# Nanobody design review: an Erwinia LprI-like target

The target was the lysozyme inhibitor LprI-like N-terminal domain-containing protein from Erwinia.

Target sequence: MKKYHLMVTFLFAMFVSGTWASAKDNNLPCMGFSHTVEVSACMFDLAESKKEAYTKEYKVYLGTITTKEERPYDKVVIANLVREARKNWDIYNEKECRAEASIYEEDSYGFNDKYNSCLIKHYDERIKYYRENKF

Starting nanobody, numbered sequentially rather than by an antibody scheme: EVQLVESGGGLVQPGGSLTLSCAASGFTVSDYFMAWYRQAPGKKRELVAAIDSGGVIWYMDSVKGRFTISRDNAKNSVYLQMNSLRAEDTAVYYCARIIFGPGGTRSWGQGTLVTVSS

Computed backbone of the complex, before any changes:
Amino acid sequence: MKKYHLMVTFLFAMFVSGTWASAKDNNLPCMGFSHTVEVSACMFDLAESKKEAYTKEYKVYLGTITTKEERPYDKVVIANLVREARKNWDIYNEKECRAEASIYEEDSYGFNDKYNSCLIKHYDERIKYYRENKF
Amino acid sequence: EVQLVESGGGLVQPGGSLTLSCAASGFTVSDYFMAWYRQAPGKKRELVAAIDSGGVIWYMDSVKGRFTISRDNAKNSVYLQMNSLRAEDTAVYYCARIIFGPGGTRSWGQGTLVTVSS
Repeated sequence: MKKYHLMVTFLFAMFVSGTWASAKDNNLPCMGFSHTVEVSACMFDLAESKKEAYTKEYKVYLGTITTKEERPYDKVVIANLVREARKNWDIYNEKECRAEASIYEEDSYGFNDKYNSCLIKHYDERIKYYRENKF
Repeated sequence: EVQLVESGGGLVQPGGSLTLSCAASGFTVSDYFMAWYRQAPGKKRELVAAIDSGGVIWYMDSVKGRFTISRDNAKNSVYLQMNSLRAEDTAVYYCARIIFGPGGTRSWGQGTLVTVSS
């Protein structure tokens, strides 16, 4: 049941006798806050932290591609495509997360929280891709 | 140019008081979400208090009743009155402006050090 998820059980999870994901789910940043100001600042800060991590991982990923060996033209072509892919992904990320948040008015805390929640998810997925993908 | 300049930090004994000031330029403080953050050595920066453009105020639990955020629109400044200071309040305190949403950003001051020595 979806009710096991954090948004339903944030006051909650301790009374589930099973393996609700331990106390760490109850300690996630922003989880359990009830005040809109606190939640929105926390969501913004977390999304910015993930953006910084994403940018760092991109630079590492690009660096592993630009290492010179016996086939430098292959590395140049690949690096250029990776740079273009990141540019397009940034546009996709902004537009998709804006779309998800648009069930709220754009100048509202609800919009902010939905938008940043989407960014956090997307950055985490992209970081994973950069760490796992090898050329 | 957006600038935030914190002042008023210093050394105090436990139970003492300090007033932190944040002088803003390049924007009007009453139009924005303004916040105080703090960072103790080896710890992450954490939100301490906030006031939004509508005047809604928030405090972290450990400072409620001891700290008061306010703003003075005539001086374009935000304040943090800190009373009943404890050793765990020792940190660099930062003033921040947050702009939410797409294209949003956060502007920081340089910080002011508060040391509460036992």

All structures and binding effects described here were computed, not measured.

## Phenylalanine 100 to glutamine

Introduced into the starting design, phenylalanine 100 to glutamine produced a large loss in predicted binding. In the parent, this CDR3 ring lay against target Ser40, Phe44 and Asn112, whereas the variant could not be placed reliably. A flexible polar amide was probably a poor substitute for a flat hydrophobic ring. The parent was kept.

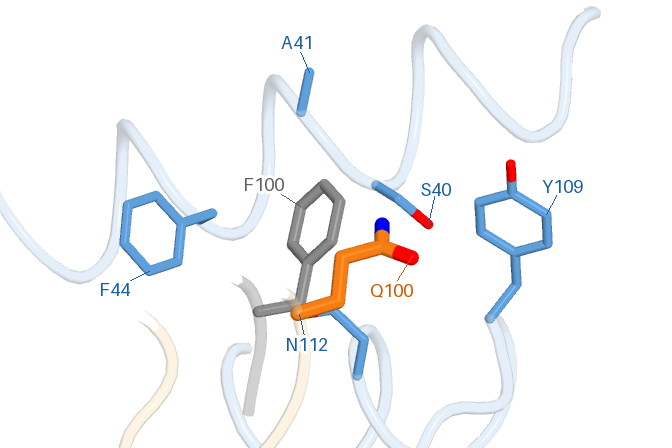
Phenylalanine 100 (gray) to glutamine (orange), with target residues including Ser40, Phe44 and Asn112 in blue. Only one of the repeated predictions is pictured each time, with dashes for its possible hydrogen bonds; a bond that most other predictions lack is treated as absent in the text.

## Alanine 50 to tyrosine, isoleucine 99 to asparagine

For alanine 50 to tyrosine in CDR2 with isoleucine 99 to asparagine in CDR3, predicted binding was lower. The original residues had only grazed target Val37 and Phe44, respectively. The variant's placement was uncertain, so contacts could not show which edit was responsible, and the pair was dropped.

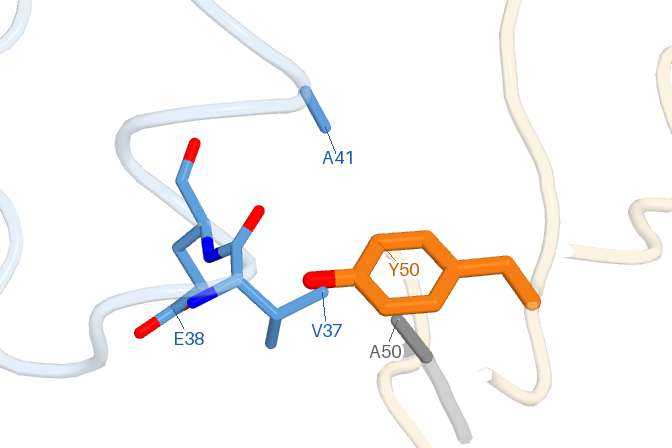
Alanine 50 to tyrosine, with target Val37, Glu38 and Ala41.

## Phenylalanine 33 to leucine

Against the parent, the phenylalanine 33 to leucine variant won on predicted affinity and became the new parent. The CDR1 ring had rested on target Val37, while leucine only brushed Val37 and Tyr109.

The nanobody shifted, and its Phe100 backbone gained a hydrogen bond to target Asn116. Binder Tyr37 lost its hydrogen bond to target Asp45, and binder Ile98 its packing against target Phe44. The smaller side chain may have allowed a better overall fit.

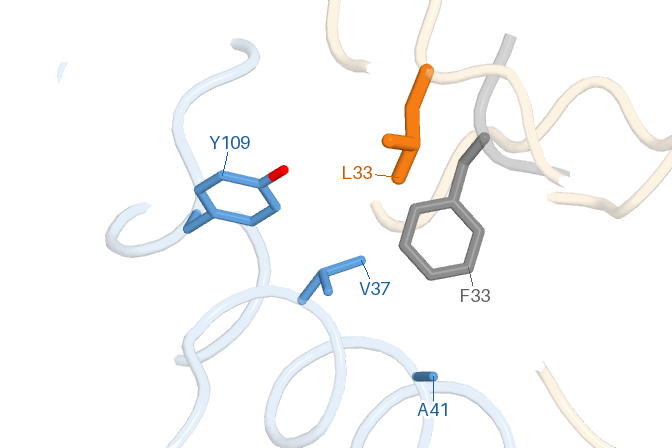
Phenylalanine 33 to leucine, with target Val37, Ala41 and Tyr109.

## Tryptophan 58 to aspartate, threonine 105 to serine

Tryptophan 58 to aspartate with threonine 105 to serine improved modelled binding, and both were carried forward. The CDR2 tryptophan had covered target His35, Val37 and Glu38, of which aspartate kept only Val37. In CDR3, position 105 skimmed target Phe44 before and after.

The nanobody moved again. Its framework Met60 settled against target His35 and Glu38, and its Asp61 hydrogen-bonded to that histidine. Binder Asp52 lost a hydrogen bond to target Tyr109, and binder Arg106 stopped packing against target Phe44. Removing the bulky indole may have let the framework approach, but neither edit was tested alone.

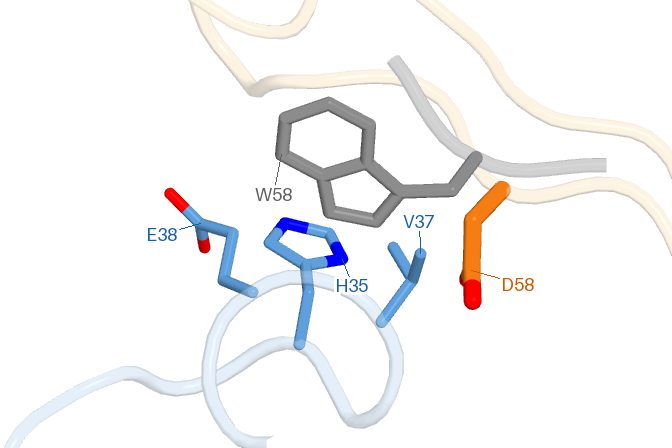
Tryptophan 58 to aspartate, with target His35, Val37 and Glu38.

## Phenylalanine 100 to tyrosine, glycine 104 to leucine, arginine 106 to leucine

Engineered into CDR3 together, phenylalanine 100 to tyrosine, glycine 104 to leucine and arginine 106 to leucine greatly loosened predicted binding. The parent's Phe100 had packed against target Ser40, Ala41, Phe44 and Asn112, its Gly104 had grazed Phe44, and its Arg106 had formed a salt bridge with target Asp45. No dependable arrangement emerged for the variant, and the loss could not be assigned to one edit. All were discarded.

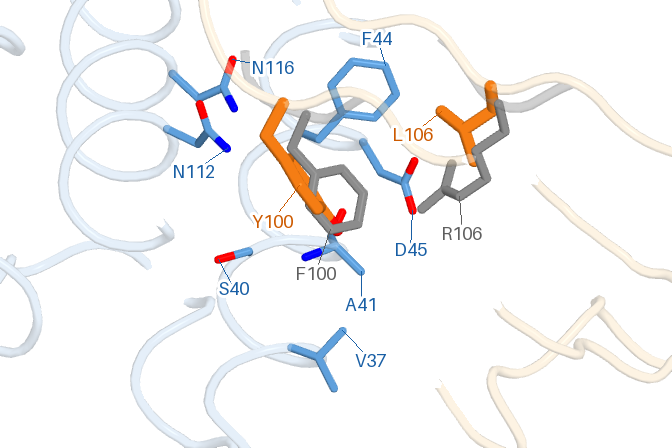
Phenylalanine 100 to tyrosine and arginine 106 to leucine, overlaid on the parent's pose, with target Ser40, Phe44 and Asp45.

## Glycine 54 to lysine

Introduced into the parent, glycine 54 to lysine produced essentially no net change in predicted binding. The CDR2 glycine had made no consistent contact. Lysine formed a salt bridge with target Glu105, and binder Leu33 gained packing against target Tyr109. The cost of desolvating and ordering a lysine may have offset the attraction. The parent was unchanged.

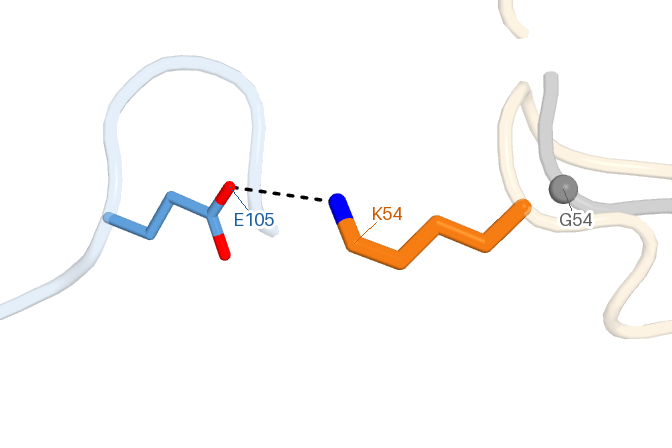
Glycine 54 to lysine, with target Glu105.

## Phenylalanine 100 to methionine

For phenylalanine 100 to methionine, computed binding was far lower. The parent's packing against target Ser40, Ala41, Phe44 and Asn112, and its backbone hydrogen bond to Asn116, gave way to an uncertain placement. Since methionine is also hydrophobic, the site seemed to need the ring's shape or rigidity as well. Phenylalanine stayed.

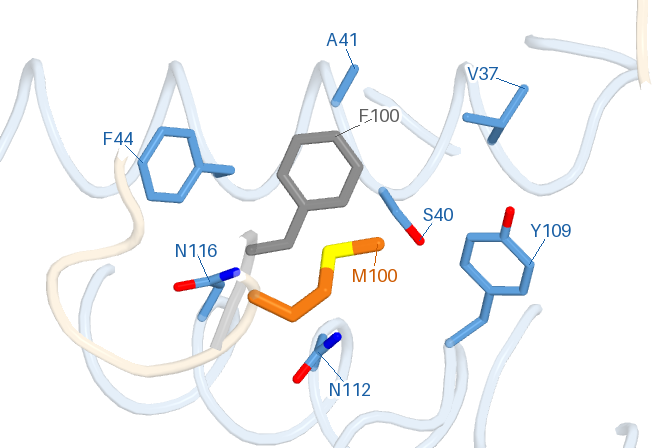
Phenylalanine 100 to methionine, overlaid on the parent's pose, with target Ser40, Ala41, Phe44 and Asn112.

## Isoleucine 99 to asparagine

Against the parent, the isoleucine 99 to asparagine variant won on predicted affinity and replaced it. Asparagine kept a faint contact with target Phe44 and added another with Asp107. Binder Leu33 gained packing against target Tyr109, while the binder's Gly101 backbone lost a hydrogen bond to target Asn112.

These contacts did not clearly explain the gain. The earlier loss involving this edit could have reflected its partner edit or the different parent.

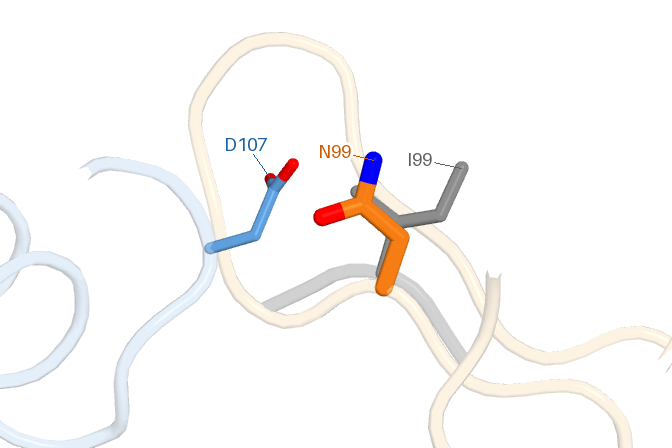
Isoleucine 99 to asparagine, with target Asp107.

## Proline 102 to aspartate

Proline 102 to aspartate severely impaired modelled binding and was rejected. The CDR3 proline had nestled against target Arg98, Phe111 and Tyr115, but the variant found no convincing position. Despite the nearby arginine, a carboxylate probably suited this aromatic patch poorly, and the loop also lost proline's backbone restraint.

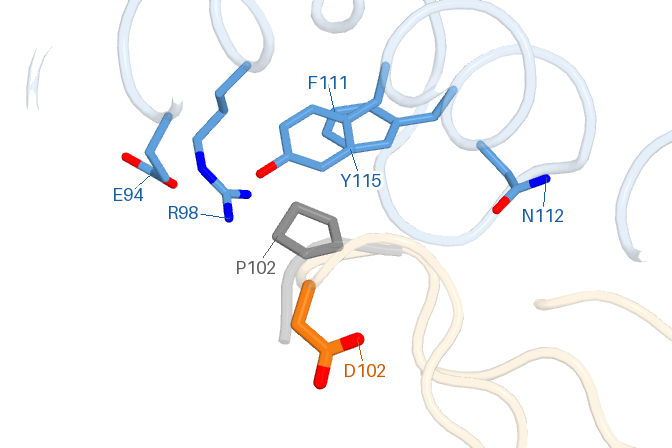
Proline 102 to aspartate, with target Glu94, Arg98, Phe111 and Tyr115.

## Leucine 33 to methionine, phenylalanine 100 to threonine

Engineered into the parent, leucine 33 to methionine and phenylalanine 100 to threonine greatly loosened predicted binding, and neither was kept. Leucine had leaned on target Tyr109, and phenylalanine on the patch around target Phe44. The variant's contacts could not be resolved. Losing the ring was a plausible cause given the earlier single edits, though methionine's share remained unknown.

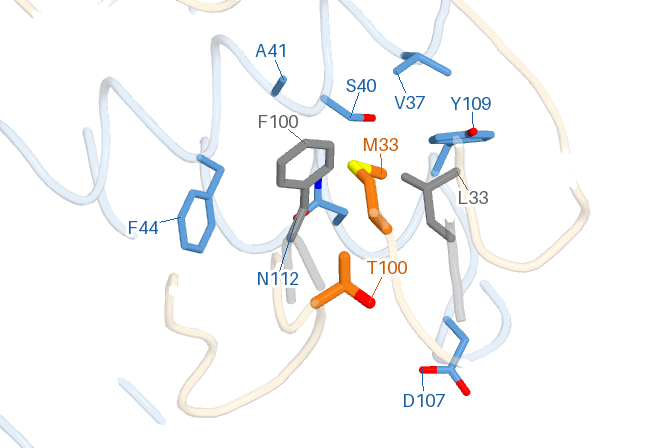
Leucine 33 to methionine and phenylalanine 100 to threonine, with target Val37, Phe44 and Tyr109.

## Alanine 50 to tyrosine, glycine 54 to lysine, tyrosine 59 to serine

Introduced into CDR2 together, alanine 50 to tyrosine, glycine 54 to lysine and tyrosine 59 to serine produced a gain in predicted binding, giving a new parent. Binder Tyr50 packed against target Val37, which alanine had scarcely reached. The lysine only brushed target Glu105, and position 59 traded a backbone hydrogen bond to target His35 for a light touch.

Binder Leu33 switched from target Tyr109 to Val37, and binder Asp52 regained its hydrogen bond to Tyr109. Fuller burial of the hydrophobic valine may have helped, but the credit belonged to the combination.

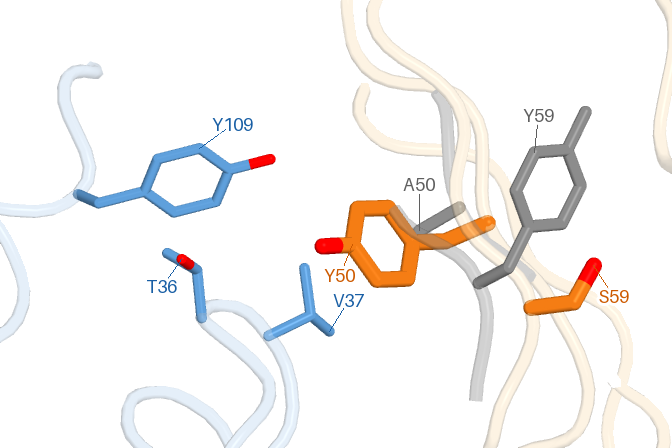
Alanine 50 to tyrosine and tyrosine 59 to serine, with target Thr36, Val37 and Tyr109.

## Arginine 106 to leucine

For arginine 106 to leucine alone, predicted binding was far lower. The salt bridge to target Asp45 disappeared, and leucine made no lasting contact in its place. This suggested an important charge pair that a shorter, neutral side chain could not replace. Arginine was retained.

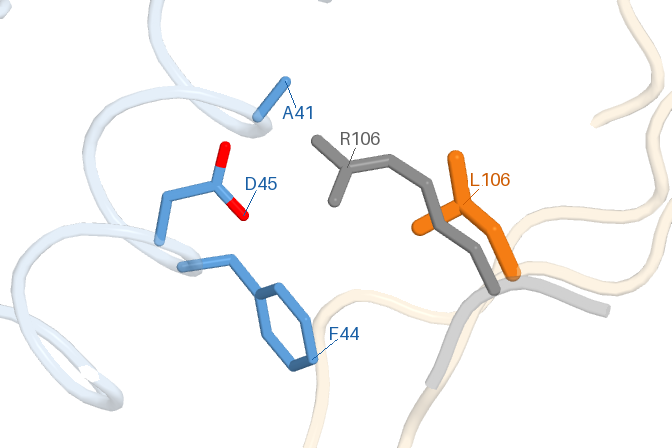
Arginine 106 to leucine, with target Ala41, Phe44 and Asp45.

## Proline 102 to tyrosine

Against the parent, the proline 102 to tyrosine variant lost on predicted affinity and was set aside. Tyrosine kept contact with target Arg98 and Tyr115 but exchanged Phe111 for Glu94. Its ring preserved some packing, perhaps explaining a milder loss than with aspartate, but compact proline apparently fitted better.

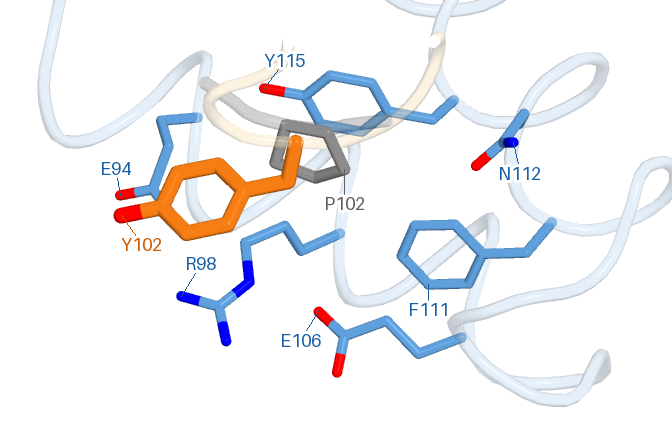
Proline 102 to tyrosine, with target Glu94, Arg98, Phe111 and Tyr115.

## Tyrosine 50 to phenylalanine, glycine 104 to leucine, arginine 106 to glutamate

Tyrosine 50 to phenylalanine, glycine 104 to leucine and arginine 106 to glutamate together severely impaired modelled binding, so the parent stood. The original residues had met target Val37, Phe44 (faintly) and Asp45, respectively, while the variant had no trustworthy placement. Glutamate would be expected to repel that aspartate, although the other edits could also have contributed.

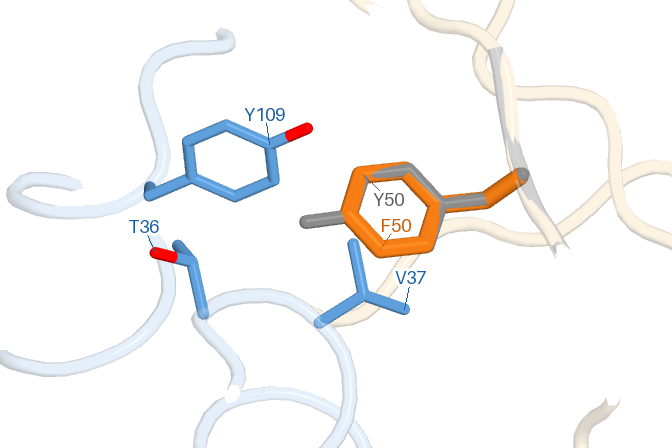
Tyrosine 50 to phenylalanine, overlaid on the parent's pose, with target Thr36, Val37 and Tyr109.

## Aspartate 52 to asparagine

Engineered into the parent, aspartate 52 to asparagine loosened predicted binding and was not adopted. The CDR2 aspartate had both packed against and hydrogen-bonded to target Tyr109, which asparagine merely skimmed. The similarly sized neutral amide was probably a weaker acceptor for the tyrosine hydroxyl.

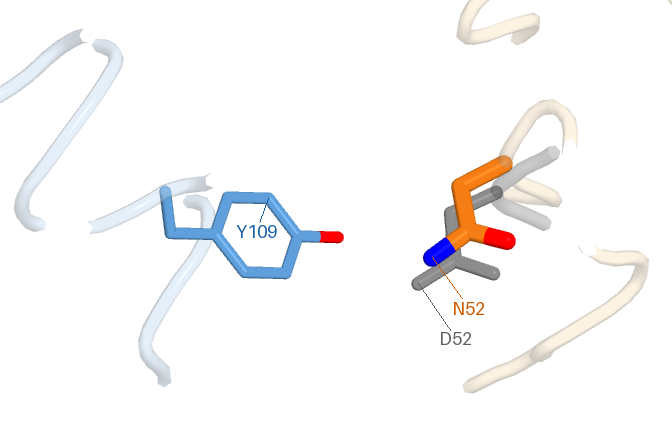
Aspartate 52 to asparagine, with target Tyr109.

## The final design and what the predictions favored

The best design carried phenylalanine 33 to leucine, alanine 50 to tyrosine, glycine 54 to lysine, tryptophan 58 to aspartate, tyrosine 59 to serine, isoleucine 99 to asparagine and threonine 105 to serine. Its predicted binding was far better than the starting design's, and its interface was modelled with confidence.

Final sequence: EVQLVESGGGLVQPGGSLTLSCAASGFTVSDYLMAWYRQAPGKKRELVAYIDSKGVIDSMDSVKGRFTISRDNAKNSVYLQMNSLRAEDTAVYYCARINFGPGGSRSWGQGTLVTVSS

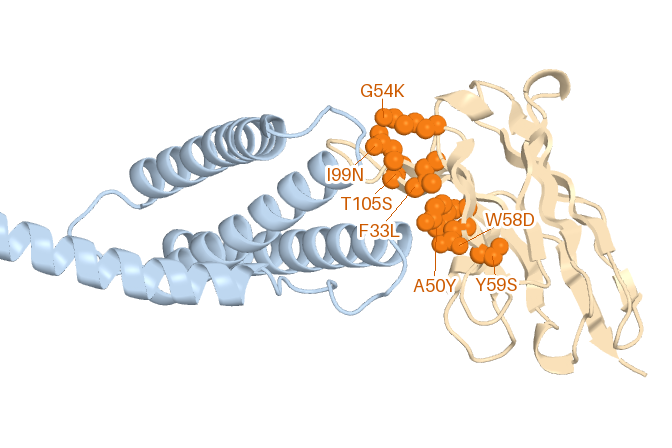
The final complex, with the target pale blue, the nanobody pale orange and side chains differing from the start as orange spheres.

The predictions favored three CDR3 anchors: phenylalanine at 100 against target Ser40, Ala41 and Phe44, with a backbone hydrogen bond to Asn116; compact proline at 102 against target Arg98, Phe111 and Tyr115; and positively charged arginine at 106 opposite target Asp45. Every variant that altered one of these fared worse.

Elsewhere, the favored design surrounded target Val37 with nonpolar surface from binder Leu33, Leu47 and Tyr50, and offered target Tyr109 the carboxylate of binder Asp52. Binder Asp58 and Asp61 hydrogen-bonded to target His35, while binder Met60 lay against His35 and Glu38.

The predictions argued against replacing the ring at 100 with polar or flexible side chains, putting aspartate or a bulky ring at 102, or removing the charge at 52 or 106. An added salt bridge at 54 was not enough alone. The modelled gains came from reshaping the surrounding positions, often with smaller side chains, while leaving the anchors intact.